# Shaping a minibinder for the FAD-binding domain of easE

A protein surface that mixes aromatic rings, polar side chains and backbone groups poses an awkward chemical problem. A binder has to displace water from the greasy parts while giving any buried polar group a new partner, and it has to stay folded as it does so. Here that surface belonged to the FAD-binding PCMH-type domain of easE, an FAD-linked oxidoreductase from Claviceps fusiformis.

Target sequence: HQGRIPLYSAIVESTSDIQSCVKFANHHNLRLVIKNSGHDTAGRSSAPHSFQISTSSLKTISLHENFVPRGSTTGHGPAVTLGAGVMQWEVYAHGVKNAYTILGGECPTVGAVGAFLQGGGVSSIKSFTKGLAVDNVLEFQVVTSNADLVTANENENQDLFWALRGGGGGTFGFVAQATIRVFPD

Starting minibinder, 65 residues: MRIRFTSSDGKRRFILIPLESSDPNIKRYLLIDEVAGVILTIEFSDDSQLKDLLEILNAKPEIEE

Predicted starting complex, target first:
Amino acid sequence: HQGRIPLYSAIVESTSDIQSCVKFANHHNLRLVIKNSGHDTAGRSSAPHSFQISTSSLKTISLHENFVPRGSTTGHGPAVTLGAGVMQWEVYAHGVKNAYTILGGECPTVGAVGAFLQGGGVSSIKSFTKGLAVDNVLEFQVVTSNADLVTANENENQDLFWALRGGGGGTFGFVAQATIRVFPD
Amino acid sequence: MRIRFTSSDGKRRFILIPLESSDPNIKRYLLIDEVAGVILTIEFSDDSQLKDLLEILNAKPEIEE
């Protein structure tokens, strides 16, 4: 650890902050790089003209008794909305405190989904979504490469929703939030 | 407290405003991009990180302010 060059980060605390970061990167022709951890970063991004953002402050966990995806009139039961910086252990702790579980025994962080953009990482998205039953991911809030905030679910932006759930490579966007079905204990 | 930076071609203008940080090893700034019309919060642990960012942006500090 000693002797490593520390990295800078733009701190995002909201989806609006993410939109600002995308606009900034687009205006200056910078590649966005997601930093999910303050540990052991070996230096700057390998890509020229990179701009780093940190999701560590996007820590919101919101429990819904009966989640209604945008564009639906029907509730899909209990669910949690997770900010991009929420870590797996934080979801587990929240579930213990609030008496729910995530089906499948895996609880990949939304931060891992955000890191998908950083690594070009179709495999990171597939690992996240394959750890859940197909229908347990109900909705994403995504900041697109144009800095637009869009909802991706079974009703809206269905191609993006399918891609984020493991449908294909080359999908790009910043997943700011994900809502996943939970099961009361 | 403000430090203004301008790119060598004059088409990029930034203002850095120091912010309070609870960690004395972390420096926080509000970065205002006057041309793009956006405001960002940035953190770094070393002034060389800020220098690297400004070099990427081709921006140099102005003497006043």

Every structure and outcome here was computed, and none was measured in a laboratory. A script chose the swaps, and each trial applied them to the reference, meaning the best design so far. The first reference was the starting binder, which had no reliably predicted position on the target.

## Trial 1: glutamate 43 to leucine, phenylalanine 44 to glutamate

These two swaps ranked worse than the start and were discarded. Both lay in the binder's fourth strand, where they reversed the order of a charged and a hydrophobic side chain. Neither design could be placed with confidence, so contacts could not explain the difference.

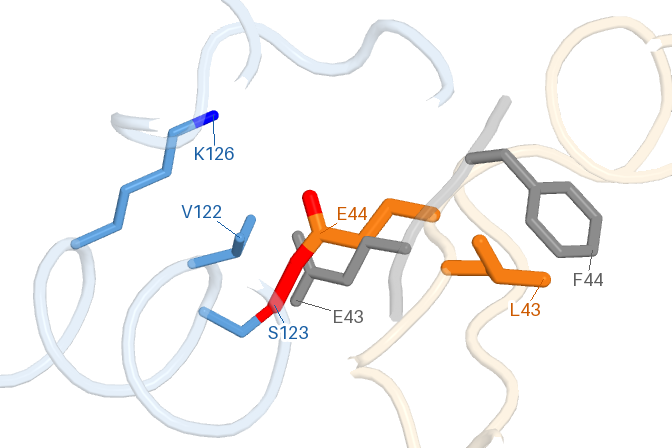
Glutamate 43 to leucine and phenylalanine 44 to glutamate, with the old binder laid onto the new pose, old side chains gray, new ones orange, and target Val122, Ser123 and Lys126 blue. Only one of the repeated predictions is pictured each time, with dashes for its possible hydrogen bonds; the text goes by what most predictions agree on, which may be fewer bonds.

## Trial 2: arginine 12 to lysine, alanine 36 to leucine, isoleucine 42 to phenylalanine

This trio came out ahead in the prediction and became the reference. The binder now had a defined pose. Its Lys12, in the second strand, lay against target His28, and its loop residue Leu36 met target Lys23 and His27. Binder Phe42, in the fourth strand, nestled among target Tyr8, Ser9, Ala10, Phe24 and Phe51.

A broad aromatic ring plausibly suited that junction of target strands and helix, but the swaps arrived together and none could be credited alone.

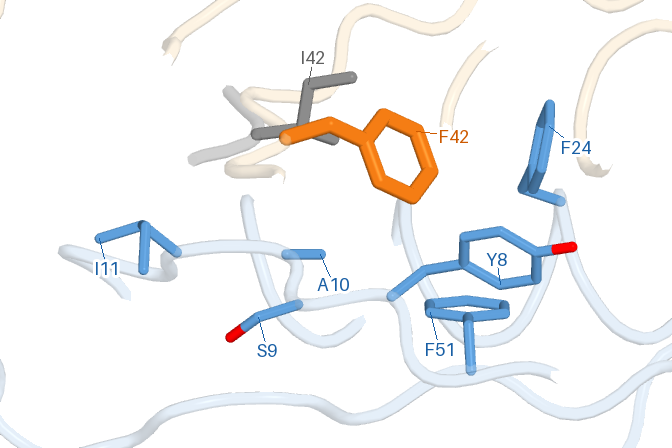
Isoleucine 42 to phenylalanine, with target Tyr8, Ser9, Ala10, Ile11, Phe24 and Phe51.

## Trial 3: aspartate 52 to glutamine

Predicted binding was weaker with this swap, and the reference stayed. Asp52, in the binder's first helix, had made no consistent contact with the target, yet replacing it with a longer, neutral side chain left the pose uncertain. The contacts offered no explanation.

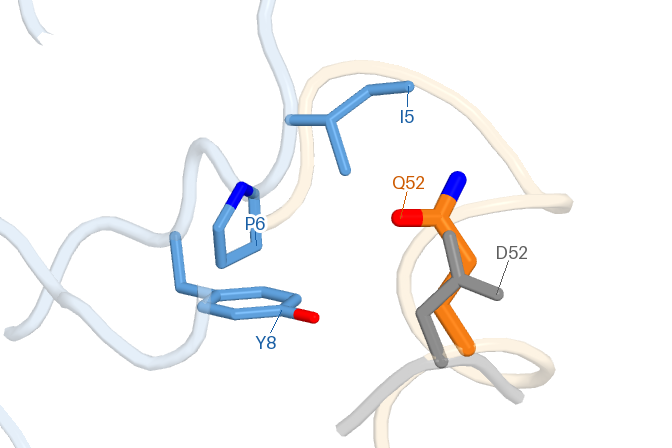
Aspartate 52 to glutamine, overlaid on the earlier pose, with target Ile5, Pro6 and Tyr8.

## Trial 4: leucine 40 to glycine, aspartate 46 to asparagine

The pair ranked lower and was dropped. Binder Leu40, in the fourth strand, had rested on target Cys21 and Phe24, while binder Asp46 sat in a loop with no steady partner. The variant had no dependable pose. Glycine removes hydrophobic bulk and tends to loosen strands, making it the likelier cause, though it was not tested alone.

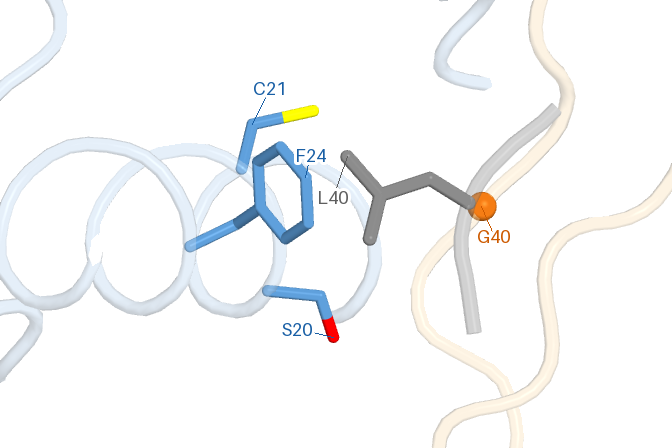
Leucine 40 to glycine, overlaid on the earlier pose, with target Ser20, Cys21 and Phe24.

## Trial 5: aspartate 52 to serine

This swap left the ranking essentially unchanged and was not adopted. Neither side chain engaged the target consistently, although binder Thr41 lost its packing against target Ile11. Since serine is neutral too, loss of charge alone probably did not account for the earlier glutamine result.

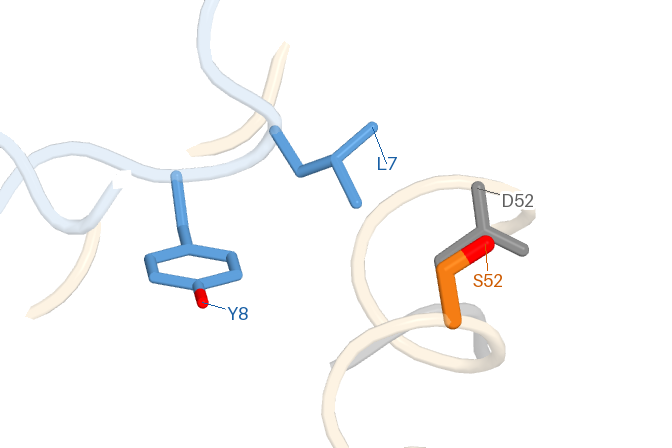
Aspartate 52 to serine, with target Leu7 and Tyr8.

## Trial 6: leucine 57 to methionine

Methionine was predicted to destabilize the complex, so leucine stayed. From the binder's first helix, Leu57 had pressed against target Phe24 and His28, and after the swap the binder could no longer be placed reliably. Both side chains are hydrophobic, suggesting that leucine's branched shape fitted these rings better than a more flexible chain.

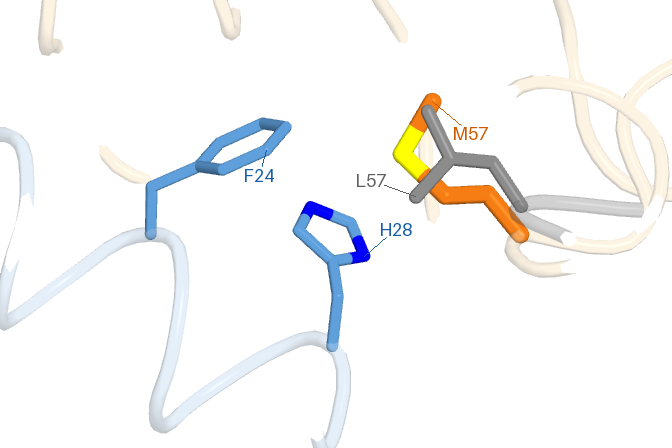
Leucine 57 to methionine, with target Phe24 and His28.

## Trial 7: lysine 12 to tyrosine, phenylalanine 44 to isoleucine

Together these swaps ranked far worse and were rejected. Binder Lys12 had touched target His28, and binder Phe44 had leaned on target Tyr8, but the variant had no trustworthy pose. A rigid tyrosine may have crowded the histidine, or isoleucine may have sacrificed useful packing between aromatic rings. The trial could not separate the two.

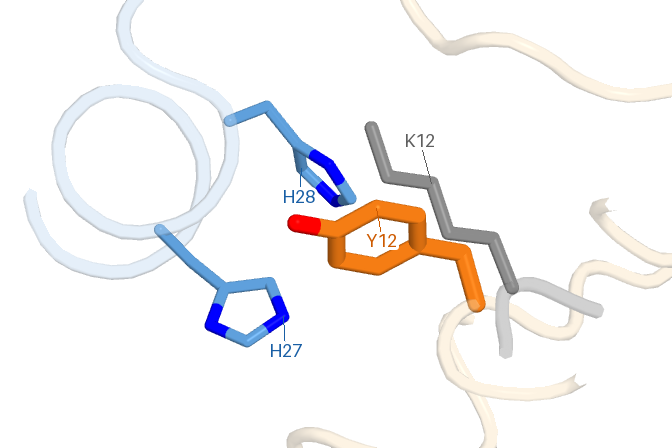
Lysine 12 to tyrosine, with target His27 and His28.

## Trial 8: leucine 36 to glutamine

The glutamine variant came out behind in the prediction and was set aside. Binder Leu36 had covered target Lys23 and His27, and without it the pose became doubtful. A lysine's carbon chain and a histidine's ring face both offer nonpolar surface, which a polar amide probably matched less well.

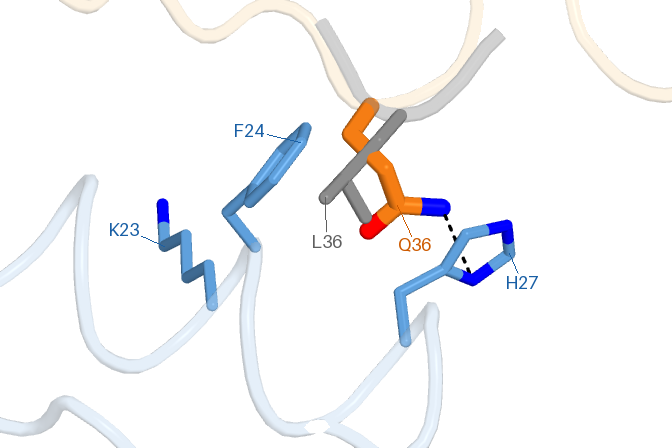
Leucine 36 to glutamine, with target Lys23, Phe24 and His27.

## Trial 9: leucine 36 to lysine, glutamate 43 to aspartate, phenylalanine 44 to tryptophan

These three swaps ranked lower, leaving the reference in place. Besides the contacts of binder Leu36 and Phe44, they put at stake those of binder Glu43, which shared a backbone hydrogen bond with target Ser9 and lay against target Ile11.

No clear pose emerged. The new lysine may have been repelled by target Lys23, aspartate generally suits strands poorly, and tryptophan may have been too large beside target Tyr8. Any of these could have contributed.

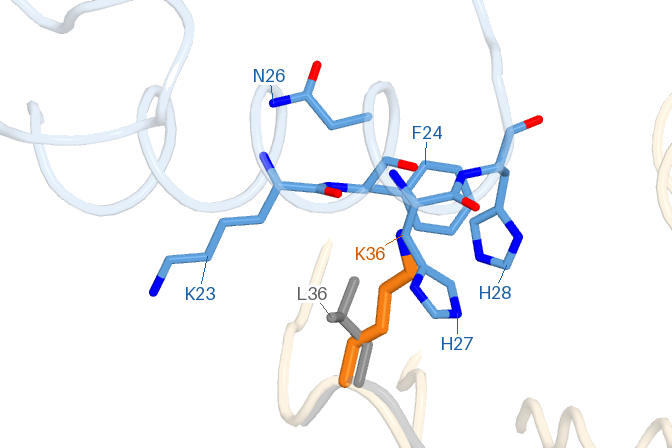
Leucine 36 to lysine, overlaid on the earlier pose, with target Lys23, Phe24, Asn26, His27 and His28.

## Trial 10: leucine 53 to phenylalanine

Phenylalanine was predicted to stabilize the complex and was carried forward. In the binder's first helix, Leu53 had reached only target Tyr8, whereas Phe53 touched both Tyr8 and Phe24. The larger ring apparently bridged aromatic residues from a target strand and a target helix.

That seemed to outweigh two losses: binder Phe42 no longer met target Tyr8, and binder Gln49 gave up a hydrogen bond to the backbone of target Leu7.

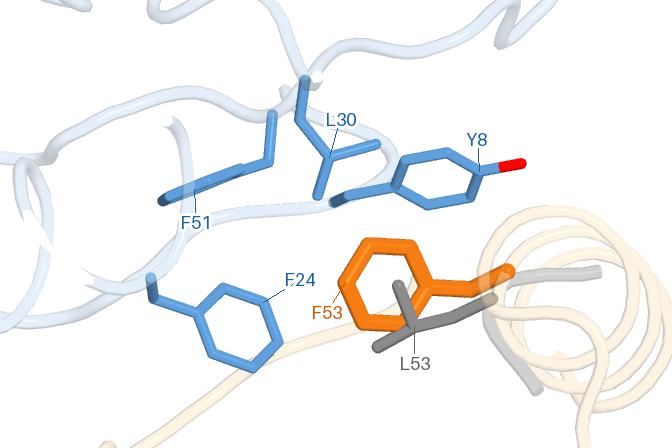
Leucine 53 to phenylalanine, with target Tyr8, Phe24, Leu30 and Phe51.

## Trial 11: aspartate 33 to isoleucine, leucine 40 to isoleucine, glutamate 43 to alanine

Predicted binding was far weaker with this set, and none of it was kept. Binder Asp33, in the third strand, had touched target Phe24 and hydrogen-bonded to target His28. Binder Leu40 had covered target Ser20, Cys21 and Phe24, while binder Glu43 ran alongside the target strand.

The variant's placement was unreliable. Isoleucine's side chain cannot hydrogen-bond as aspartate's can, it branches earlier than leucine's, and alanine offers little to pack against target Ile11, so several penalties may have added up.

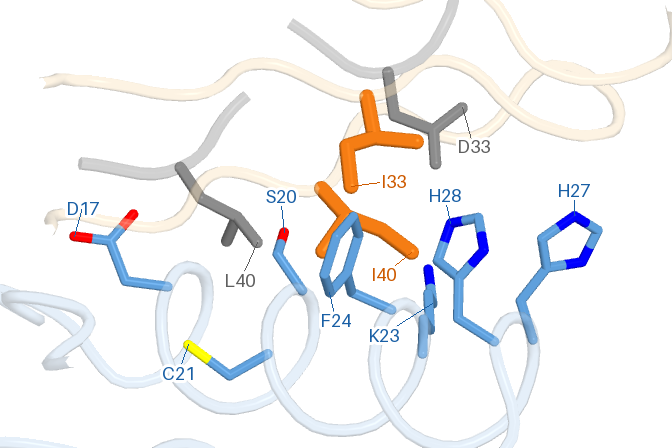
Leucine 40 to isoleucine and aspartate 33 to isoleucine, overlaid on the earlier pose, with target residues including Ser20, Cys21, Phe24 and His28.

## Trial 12: glutamate 34 to leucine

This single swap ranked far lower and was discarded. Glu34 sat in a binder loop without a lasting target contact, yet the leucine variant had no credible pose. The contacts did not explain this, although an exposed hydrophobic side chain might have changed the loop's preferred shape.

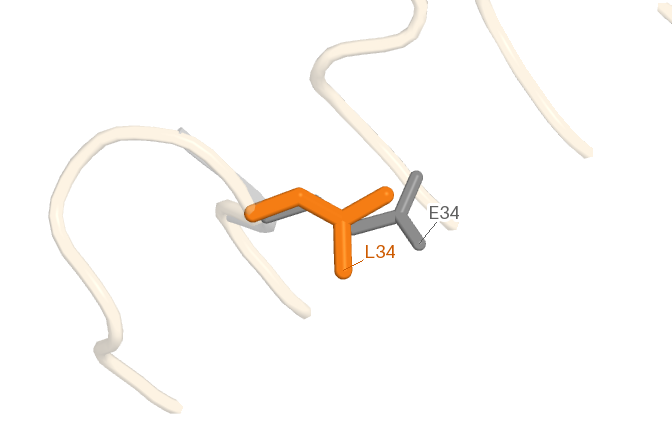
Glutamate 34 to leucine, overlaid on the earlier pose, with no target residue near enough to draw.

## Trial 13: glutamine 49 to aspartate

Aspartate ranked higher and entered the reference. At this position in the binder's first helix, glutamine had rested against target Tyr8, while the shorter aspartate met target Pro6. Its negative charge may have suited the target loop carrying Arg4, though no salt bridge was seen at this step.

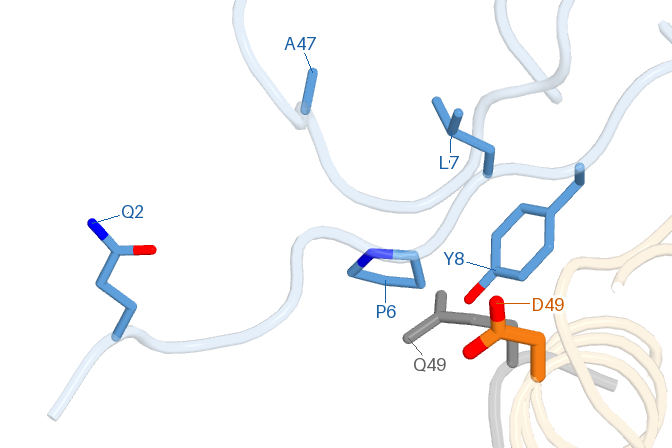
Glutamine 49 to aspartate, with target Gln2, Pro6, Leu7, Tyr8 and Ala47.

## Trial 14: phenylalanine 5 to tyrosine, isoleucine 39 to lysine

Predicted binding was stronger with these swaps, and both were kept. Position 5, in the binder's first strand, had no regular target contact before or after. In its fourth strand, Lys39 only grazed target Ser20, where isoleucine had lacked a steady partner. Elsewhere, binder Phe14 lost contact with target His28, as did binder Asp33 with target Phe24.

These contacts did not account for the gain. Both swaps added polarity, which may have suited the binder's own surface.

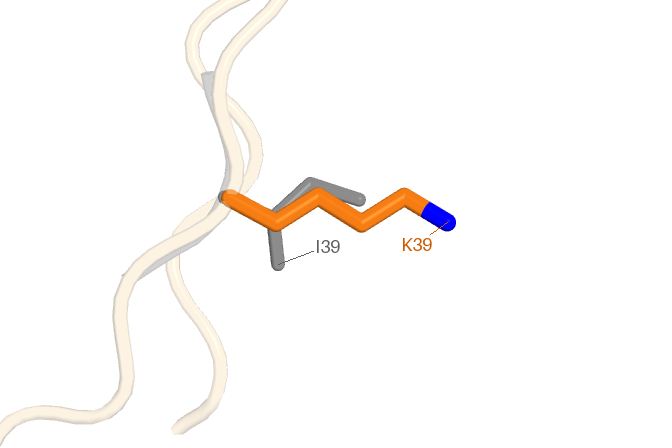
Isoleucine 39 to lysine, with no target residue near enough to draw.

## Trial 15: valine 38 to leucine, aspartate 52 to glutamine

The pair came out behind in the prediction and was not retained. In the binder's fourth strand, Leu38 kept valine's contact with target Ser20 and added target Lys23. Binder Asp52 had by now settled against target Tyr8, but glutamine met target Pro6 instead. Binder Asp49 shifted from target Pro6 to Leu7, and binder Leu57 lost target Phe24.

Glutamine 52 had already ranked worse alone, making it a plausible culprit, though the leucine could not be cleared.

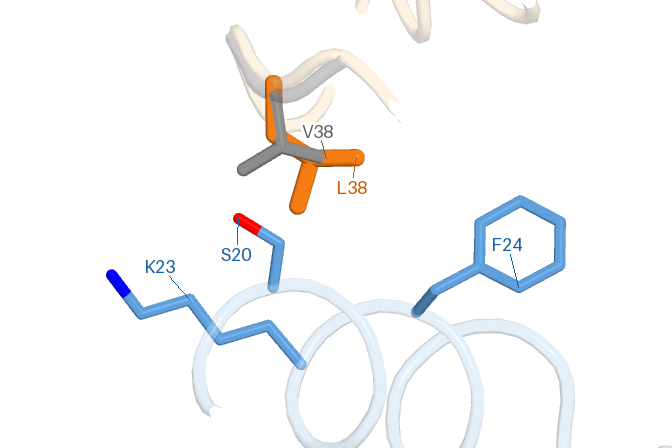
Valine 38 to leucine, with target Ser20, Lys23 and Phe24.

## Trial 16: leucine 57 to serine

Serine was predicted to destabilize the complex greatly, and the reference stood. Binder Leu57 had covered target Phe24 and His28, whereas the small, polar serine merely brushed His28. Binder Phe42 also lost target Ser9 and Ala10, and binder Asp49 lost a hydrogen bond to the backbone of target Leu7.

New contacts from binder Phe14, Val35 and Leu36 to target His28, His27 and Lys23, respectively, did not compensate. As with methionine, the likely problem was losing leucine's close fit.

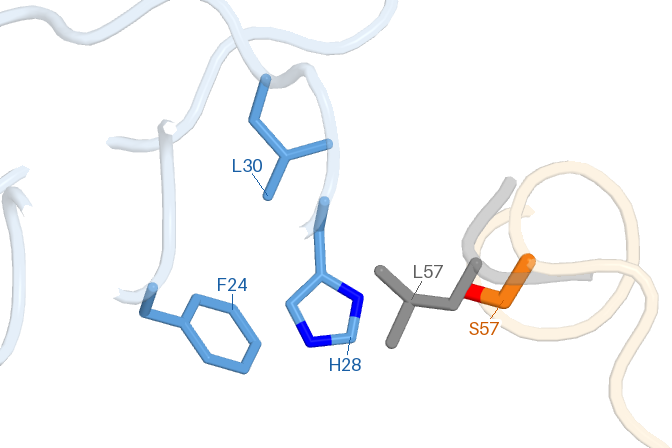
Leucine 57 to serine, with target Phe24, His28 and Leu30.

## The resulting design

The best design overall came from trial 14. It ranked far better than the start and had a confidently predicted interface. It carried phenylalanine 5 to tyrosine, arginine 12 to lysine, alanine 36 to leucine, isoleucine 39 to lysine, isoleucine 42 to phenylalanine, glutamine 49 to aspartate and leucine 53 to phenylalanine.

Final sequence: MRIRYTSSDGKKRFILIPLESSDPNIKRYLLIDEVLGVKLTFEFSDDSDLKDFLEILNAKPEIEE

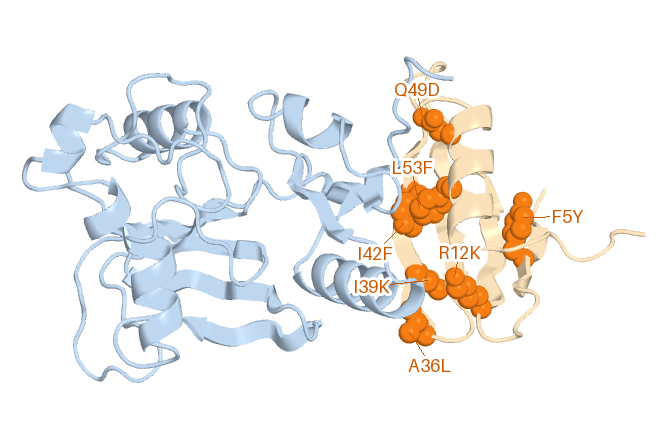
The whole final complex, with the target pale blue, the binder pale orange, and side chains that differ from the start as orange spheres.

## What this target wants from a binder

The predictions favored a closely fitted hydrophobic cover over target Phe24 and Tyr8. Binder Phe42, Phe44 and Phe53 supplied aromatic rings, while leucines at 36, 40 and 57 lined the target helix. Single swaps supported Leu36, Phe53 and Leu57 directly, whereas evidence for the others came from combined changes.

Polar contacts framed that core in the final model. Binder Thr41 and Glu43 paired backbone to backbone with target Ile11 and Ser9, suggesting a need for side chains comfortable in a strand. Binder Asp33 hydrogen-bonded to target His28, with binder Lys12 resting on the same residue. Binder Asp49 formed a salt bridge with target Arg4 and a hydrogen bond to the backbone of target Leu7, making a short acid the favored choice there.

The predictions argued against polar replacements for binder Leu36 or Leu57, and against even methionine at 57. They also disfavored glutamine at 52 and leucine at 34, so a binder position without a steady target contact was not necessarily free to change.